# A nanobody interface with a YolD-like family protein

The target is a YolD-like family protein from Flavobacteriales, possibly a single domain of it: MKTTTLAGTPTLIQKEDIPNLRFPKEPLQRSKDEQSILRKTLRDSMVLGNIHHRKIRIVFQDEEGIKEVRTTIWAADDRFIVLKKGVSIPVDRVVEITF

The starting binder is a nanobody of 126 residues: QVQLVESGGGLVQPGGSLRLSCAASGFAFDSPDVIMSGWFRQAPGQGLEAVAAIFNGDRSIYYADSVKGRFTISRDNSKNTLYLQMNSLRAEDTAVYYCAAVILIYDEEEELKLYWGQGTLVTVSS

Predicted structure:
């Protein structure tokens, strides 16, 4: 699934660095179809992480730009993605999730 | 219906202890459909952080590095209650603590769903 992507190559970071990031409160713009696809993708990602222990690629945008992490998702809902090691990313700042 | 109800929060001095409880209804914590249950927290102006969790599949237990050695997650299946024993509390532990569970729901789509309690406030202050 892909949402609207800003220009630039994502900066790969470690999930342990996520607590140092700052996220604007403004959500990234998404169509209704993009939101439905994201919701399904998050549900699938929880299965991959919790049942199959697979890493996934999450691209997101903080105040500085586009970043990515490659890790497992432990939990997600419509507001937060909680990753391995317990750190979180706001769902409304997610650009792309790939398997 | 699935419900999670936290209790045990309050004001405590640094170095003190609290025990949080989370009573569940509508599901059993030891059910094979429960993938993960645990405690999350959110301090003012901060993101959500997982504090401790039990993964039913492999029976592993997770603790955030910031709480290892001080906090203990446990579960009493006969009371269907999840606990977080918090010792040696610090100011940075101040947050709203949430009980949560990831449960496999067998409906038309067979999906994992995340359920939250309402949260209980823990304030660590002199």
């Amino acid at each position: 699934m892909k949402t609207t992507t800003l220009a630039g190559t994502p900066t790969l970071i470690q999930k342990e660095d996520i607590p140092n990031l700052r996220f604007p409160k403004e959500p990234l713009q998404r169509s209704k179809d993009e939101q439905s696809i994201l919701r399904k993708t998050l549900r699938d990602s929880m299965v991959l992480g919790n049942i199959h222990h697979r890493k996934i690629r999450i691209v997101f945008q903080d105040e500085e730009g586009i970043k990515e992490v490659r890790t497992t998702i432990w939990a997600a809902d419509d507001r937060f993605i909680v990753l391995k090691k317990g750190v979180s990313i706001p769902v409304d700042r997610v650009v792309e999730i790939t398997f | 219906q699935v419900q999670l109800v936290e209790s045990g929060g309050g004001l405590v001095q640094p170095g003190g202890s609290l025990r949080l409880s989370c009573a569940a209804s509508g599901f059993a914590f030891d059910s094979p459909d429960v993938i993960m249950s645990g405690w999350f927290r959110q301090a003012p102006g901060q993101g959500l952080e997982a504090v401790a969790a039990i993964f039913n599949g492999d029976r592993s237990i997770y603790y955030a590095d910031s709480v290892k050695g001080r906090f203990t997650i446990s579960r009493d299946n006969s009371k269907n209650t999840l606990y977080l024993q918090m010792n040696s509390l610090r100011a940075e532990d101040t947050a709203v603590y949430y009980c949560a569970a990831v449960i496999l729901i067998y409906d038309e789509e067979e999906e994992l769903k995340l359920y939250w309690g309402q949260g209980t406030l823990v304030t660590v202050s002199s």

The site on the target has a helical part, made of R43, M46, V47, N50, I51 and H52, and a strand part, made of W74, A75, A76, F80, V82, G86, V87 and S88. Loops contribute D77, R79 and K85. Numbering is sequential along each chain and follows no antibody scheme.

All structures and binding effects here are model predictions, and experiments might show otherwise. Each variant is built on the best design so far, called the incumbent, and is compared with it.

## The CDR2 and CDR3 loops

Here the binder edits F55Y in CDR2 and L114V in CDR3 lower predicted binding. One adds a hydroxyl to a ring and the other shortens an aliphatic side chain. Neither the starting design nor this variant can be placed reliably on the target, so contacts offer no explanation.

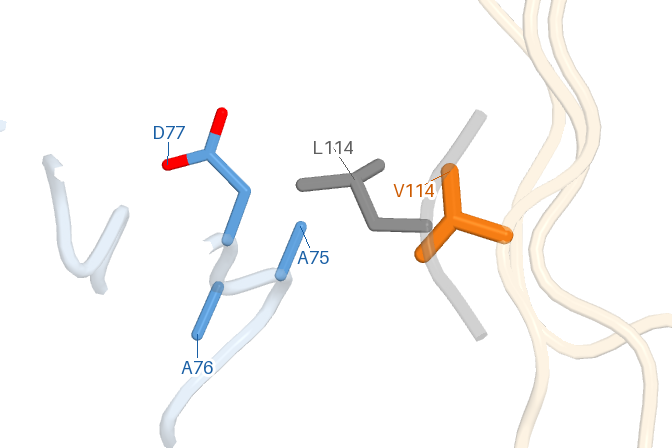
L114V is shown near target A75, A76 and D77, with the old side chain in gray, the new one in orange and target residues in blue. Dashes in these pictures mark polar contacts in a single prediction; the discussion ignores those that don't recur across predictions.

Once Y62D in CDR2 and V102Y in CDR3 are in the sequence, affinity is expected to be lower. An aromatic ring gives way to a carboxylate and a small branched residue becomes bulky, but the binding mode remains unresolved.

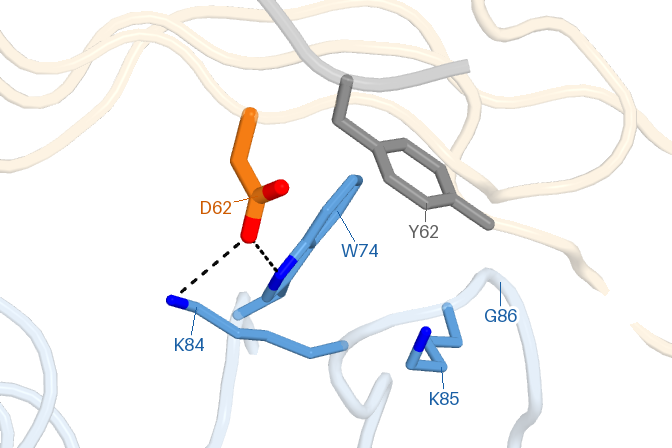
Y62D is shown with target W74, K84, K85 and G86.

Relative to the incumbent, Y62F with the CDR3 edit L112R makes the modelled interaction weaker. The pair removes a hydroxyl and introduces a positive charge, again without a dependable geometry to interpret.

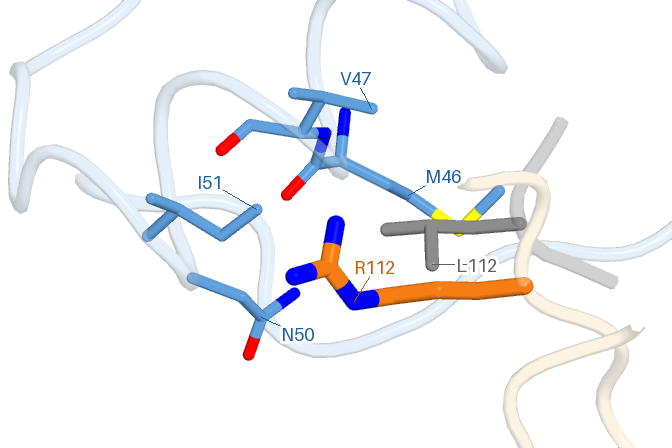
L112R appears beside target M46, V47, N50 and I51.

With V102M and E111W, both in CDR3, the binder is predicted to rank below the incumbent. The added hydrophobic bulk yields no settled orientation, and the starting design remains the incumbent.

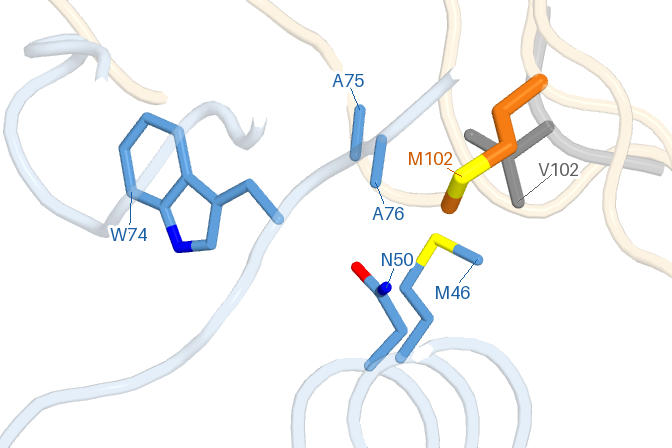
V102M is drawn with target M46, N50, W74, A75 and A76.

## CDR1 and the other binding loops

Once the CDR1 edit M36H is introduced, the binder is predicted to hold the target far more tightly. A credible pose now emerges, in which binder H36 forms hydrogen bonds to target N50 and the backbone of target W74. Imidazole can both donate and accept hydrogen bonds, unlike the methionine side chain, and probably anchors the binder by bridging helix and strand. This variant becomes the incumbent.

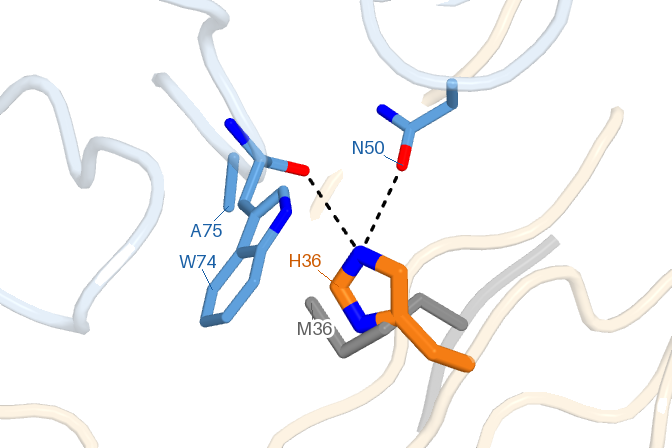
M36H is shown with target N50, W74 and A75.

Here Y62G and E111R together lower computed binding. In the incumbent, binder Y62 rests against target W74 and K85 and hydrogen-bonds to the K85 backbone, whereas glycine keeps no lasting contact. Binder E111 lies against target R43 in a salt bridge, while R111 pairs with target D78 instead. The pose also changes, so the loss cannot be traced to one contact. Neither edit is kept.

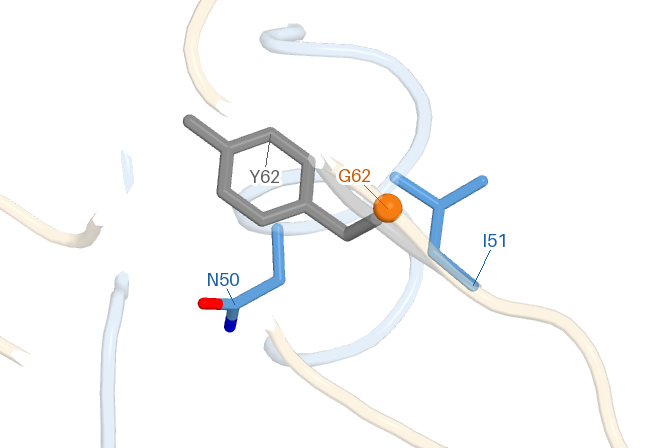
Y62G is shown near target N50 and I51, with the old binder superimposed on the new pose.

## Contacts across the helix and strands

Once the CDR3 edits K113E and L114F are in the sequence, predicted affinity is higher. Binder residue 113 only grazes target M46, before and after. Binder F114 keeps the leucine's contacts with target A75, A76 and D77 and extends to V82, while binder H36 gains packing against target W74. A broad ring plausibly covers the small alanines better, although the charge reversal may also contribute. Both edits pass into the incumbent.

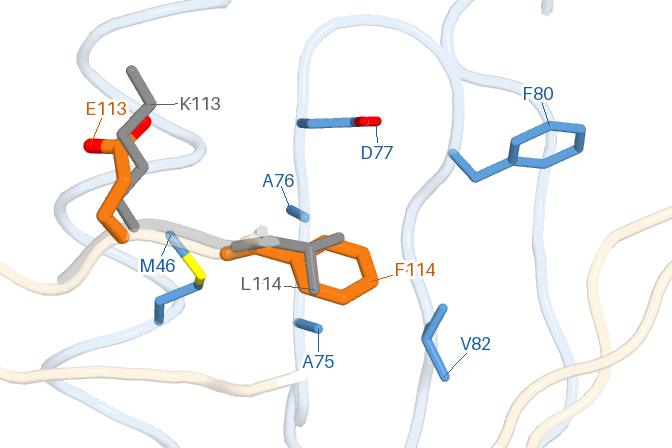
L114F and K113E are drawn with target M46, A75, A76, D77, F80 and V82.

Relative to the incumbent, E110D and L112I in CDR3 leave the modelled interaction about as strong. Binder E110 packs against target V47 and hydrogen-bonds to H52, while the shorter aspartate merely brushes V47. At binder position 112, isoleucine retains target M46 and V47 but trades N50 for R43. The H52 bond may therefore be dispensable, or its loss offset. The incumbent stays.

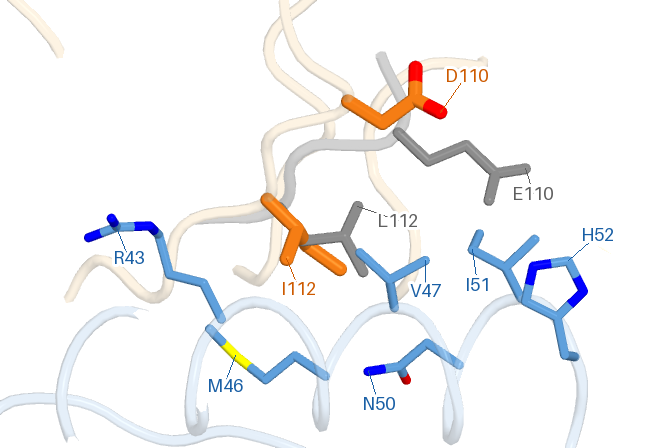
L112I and E110D appear with target R43, M46, V47, N50, I51 and H52.

With I35R in CDR1 and the reversion F114L, the binder is predicted to rank far below the incumbent. Binder I35 sits against target N50, and arginine replaces that packing with a hydrogen bond to the N50 backbone. Binder L114 no longer reaches target V82. Lost packing at either position could be responsible, and both edits are discarded.

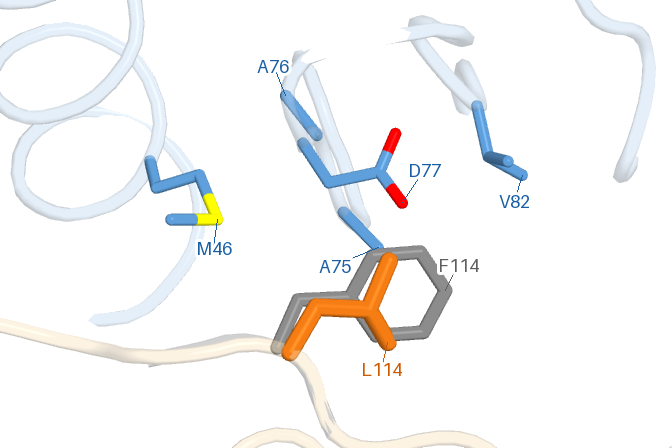
F114L is shown with target M46, A75, A76, D77 and V82.

Once the reversions H36M and F114L are introduced, the binder is expected to hold the target far more loosely. Binder M36 loses the hydrogen bonds to target N50 and W74 and only skims W74, while L114 again gives up target V82. This agrees with an anchoring role for H36, though the two effects are not separated. The incumbent is unchanged.

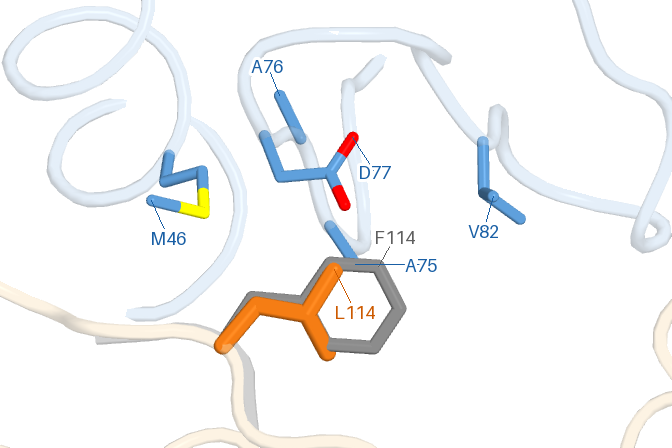
F114L is drawn among target M46, A75, A76, D77 and V82.

## The surface around target W74 and K85

Here Y62H alone lowers predicted binding, and the tyrosine stays. Binder H62 still lies against target W74 and K85 but lacks the hydrogen bond to the K85 backbone. The cost may come from that missing bond, from the smaller and more polar ring, or from both.

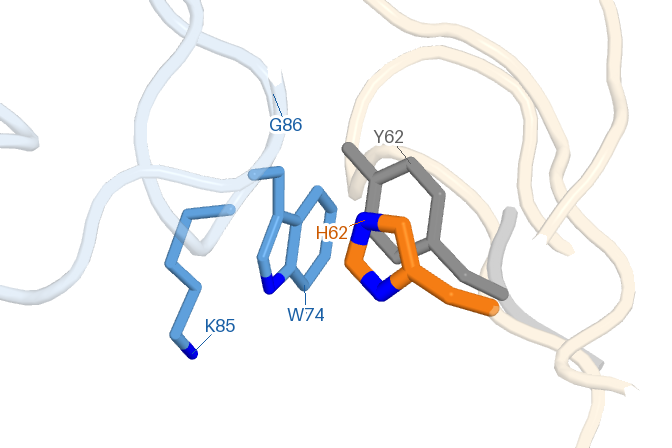
Y62H is shown with target W74, K85 and G86.

Once Y62E and F114V are in the sequence, computed affinity is far lower. Binder E62 keeps only target W74, and V114 touches target M46 and A75 while losing A76, D77 and V82. Elsewhere, binder F40 and L48 gain target A75 and V82 respectively, and binder A50 shifts from target G86 to W74. Binder V102 loses target A75, and binder W116 loses its hydrogen bond to target D77. The new contacts apparently cannot make up for removing both rings, and the variant is set aside.

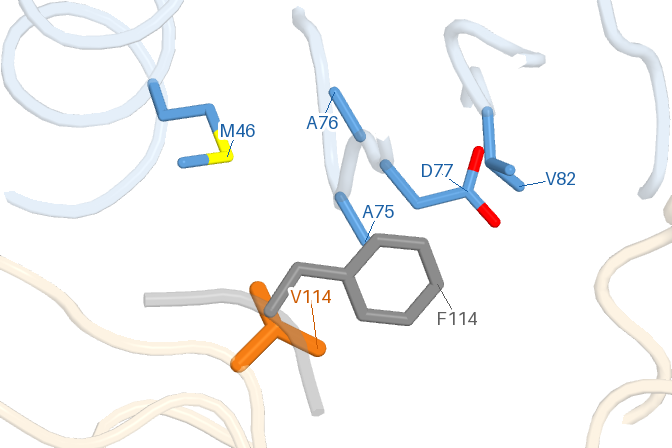
F114V appears with target M46, A75, A76, D77 and V82.

Relative to the incumbent, Y62N and E110H make the predicted interaction far weaker. Binder N62, like glutamate, retains target W74 but loses K85. Binder H110 leaves target V47 and H52 to pack against and hydrogen-bond with R43. A short polar residue again seems a poor substitute at position 62, although the edit at 110 may share the cost. Neither is carried forward.

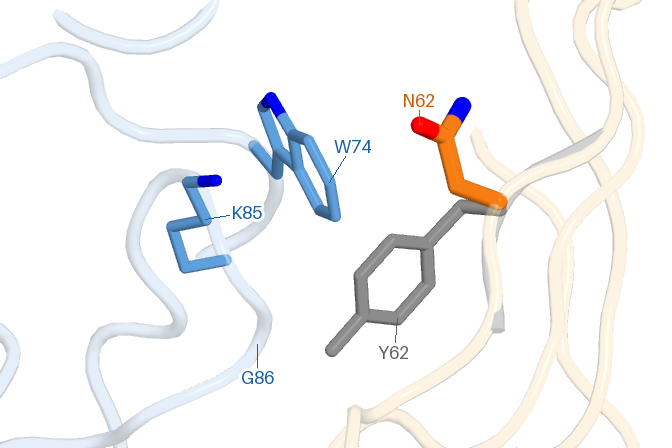
Y62N is drawn beside target W74, K85 and G86.

With the CDR2 edits G57R and Y62W, the binder is predicted to rank above the incumbent, which it replaces. Binder G57 has no persistent target contact, and arginine only brushes target I51. Binder W62 gives up the backbone hydrogen bond but covers target G86 as well as W74 and K85. This suggests that a broad aromatic face can stand in for that bond, though a contribution from R57 cannot be excluded.

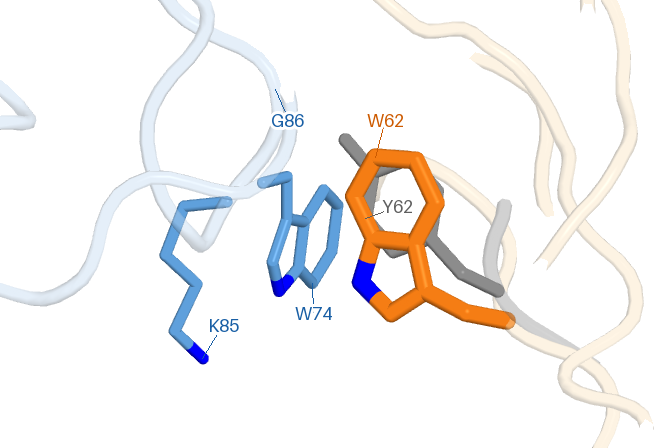
Y62W is shown against target W74, K85 and G86.

## CDR1 and CDR3 along the target helix

Once I35E and F114Y are introduced, the binder is expected to hold the target more loosely. Binder E35 still packs against target N50, but neighbouring H36 loses its hydrogen bond to that residue. Binder F114, which in this incumbent contacts target A75, A76 and D77, gives way to a tyrosine lying on M46 and A76.

Binder V102 also loses target A75, and binder W116 its bond to target D77. In exchange, binder F40 and L48 meet target A75 and V82, and binder Q42 hydrogen-bonds to target R79. Added polarity at either edited position may unsettle the fit, and the incumbent is retained.

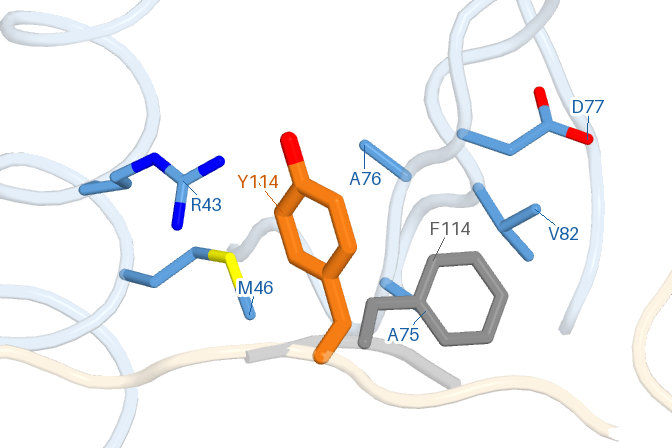
F114Y is drawn with target R43, M46, A75, A76, D77 and V82.

Here E113W keeps predicted binding roughly steady. In the incumbent, binder E113 forms a salt bridge with target R43, and tryptophan packs against the same residue. Arginine can partner either a carboxylate or an aromatic face, which may explain the even trade. The glutamate stays.

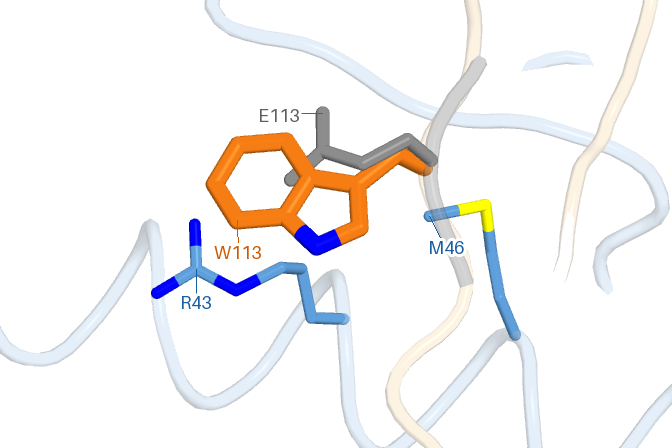
E113W appears beside target R43 and M46.

## The interface as a whole

The best design carries M36H, G57R, Y62W, K113E and L114F. It is predicted to bind far better than the starting design, with moderate confidence in the modelled interface.

Its sequence is: QVQLVESGGGLVQPGGSLRLSCAASGFAFDSPDVIHSGWFRQAPGQGLEAVAAIFNRDRSIWYADSVKGRFTISRDNSKNTLYLQMNSLRAEDTAVYYCAAVILIYDEEEELEFYWGQGTLVTVSS

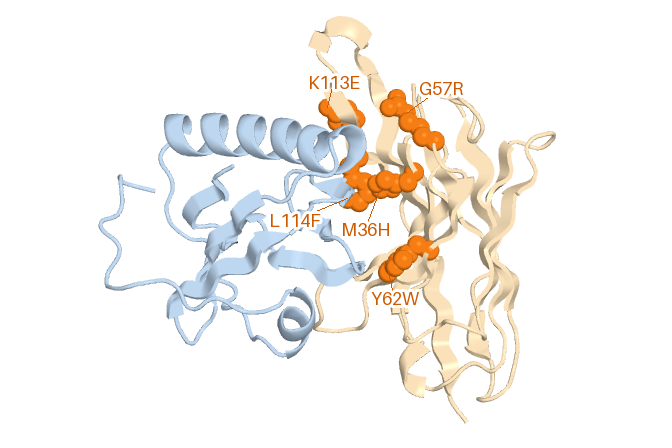
The final complex is shown with the target in pale blue, the binder in pale orange and the side chains that differ from the start as orange spheres.

The predictions most clearly favor histidine at binder position 36, where it links target N50 to the W74 backbone and gives a large gain on its own. They also favor a large aromatic at binder position 62, tyrosine or tryptophan, against target W74 and K85. The better designs have phenylalanine at 114 over target A75 to D77, and isoleucine at 35 against target N50, although neither position is tested alone.

Around these positions, binder F55 meets target W74, binder V102 meets target A75, and binder E110 and L112 line the helix. Framework residues F40, L48, A50 and W116 engage the target's strands and loops, including a backbone hydrogen bond between binder A50 and target G86. The helical edge appears more permissive, accepting glutamate or tryptophan at binder position 113 and paired conservative edits at 110 and 112.

The predictions disfavor methionine at 36 and histidine at 62. On the less direct evidence of paired edits, they also argue against glycine or short polar residues at 62, a charge at 35, and replacing the phenylalanine at 114 with a smaller aliphatic residue or tyrosine.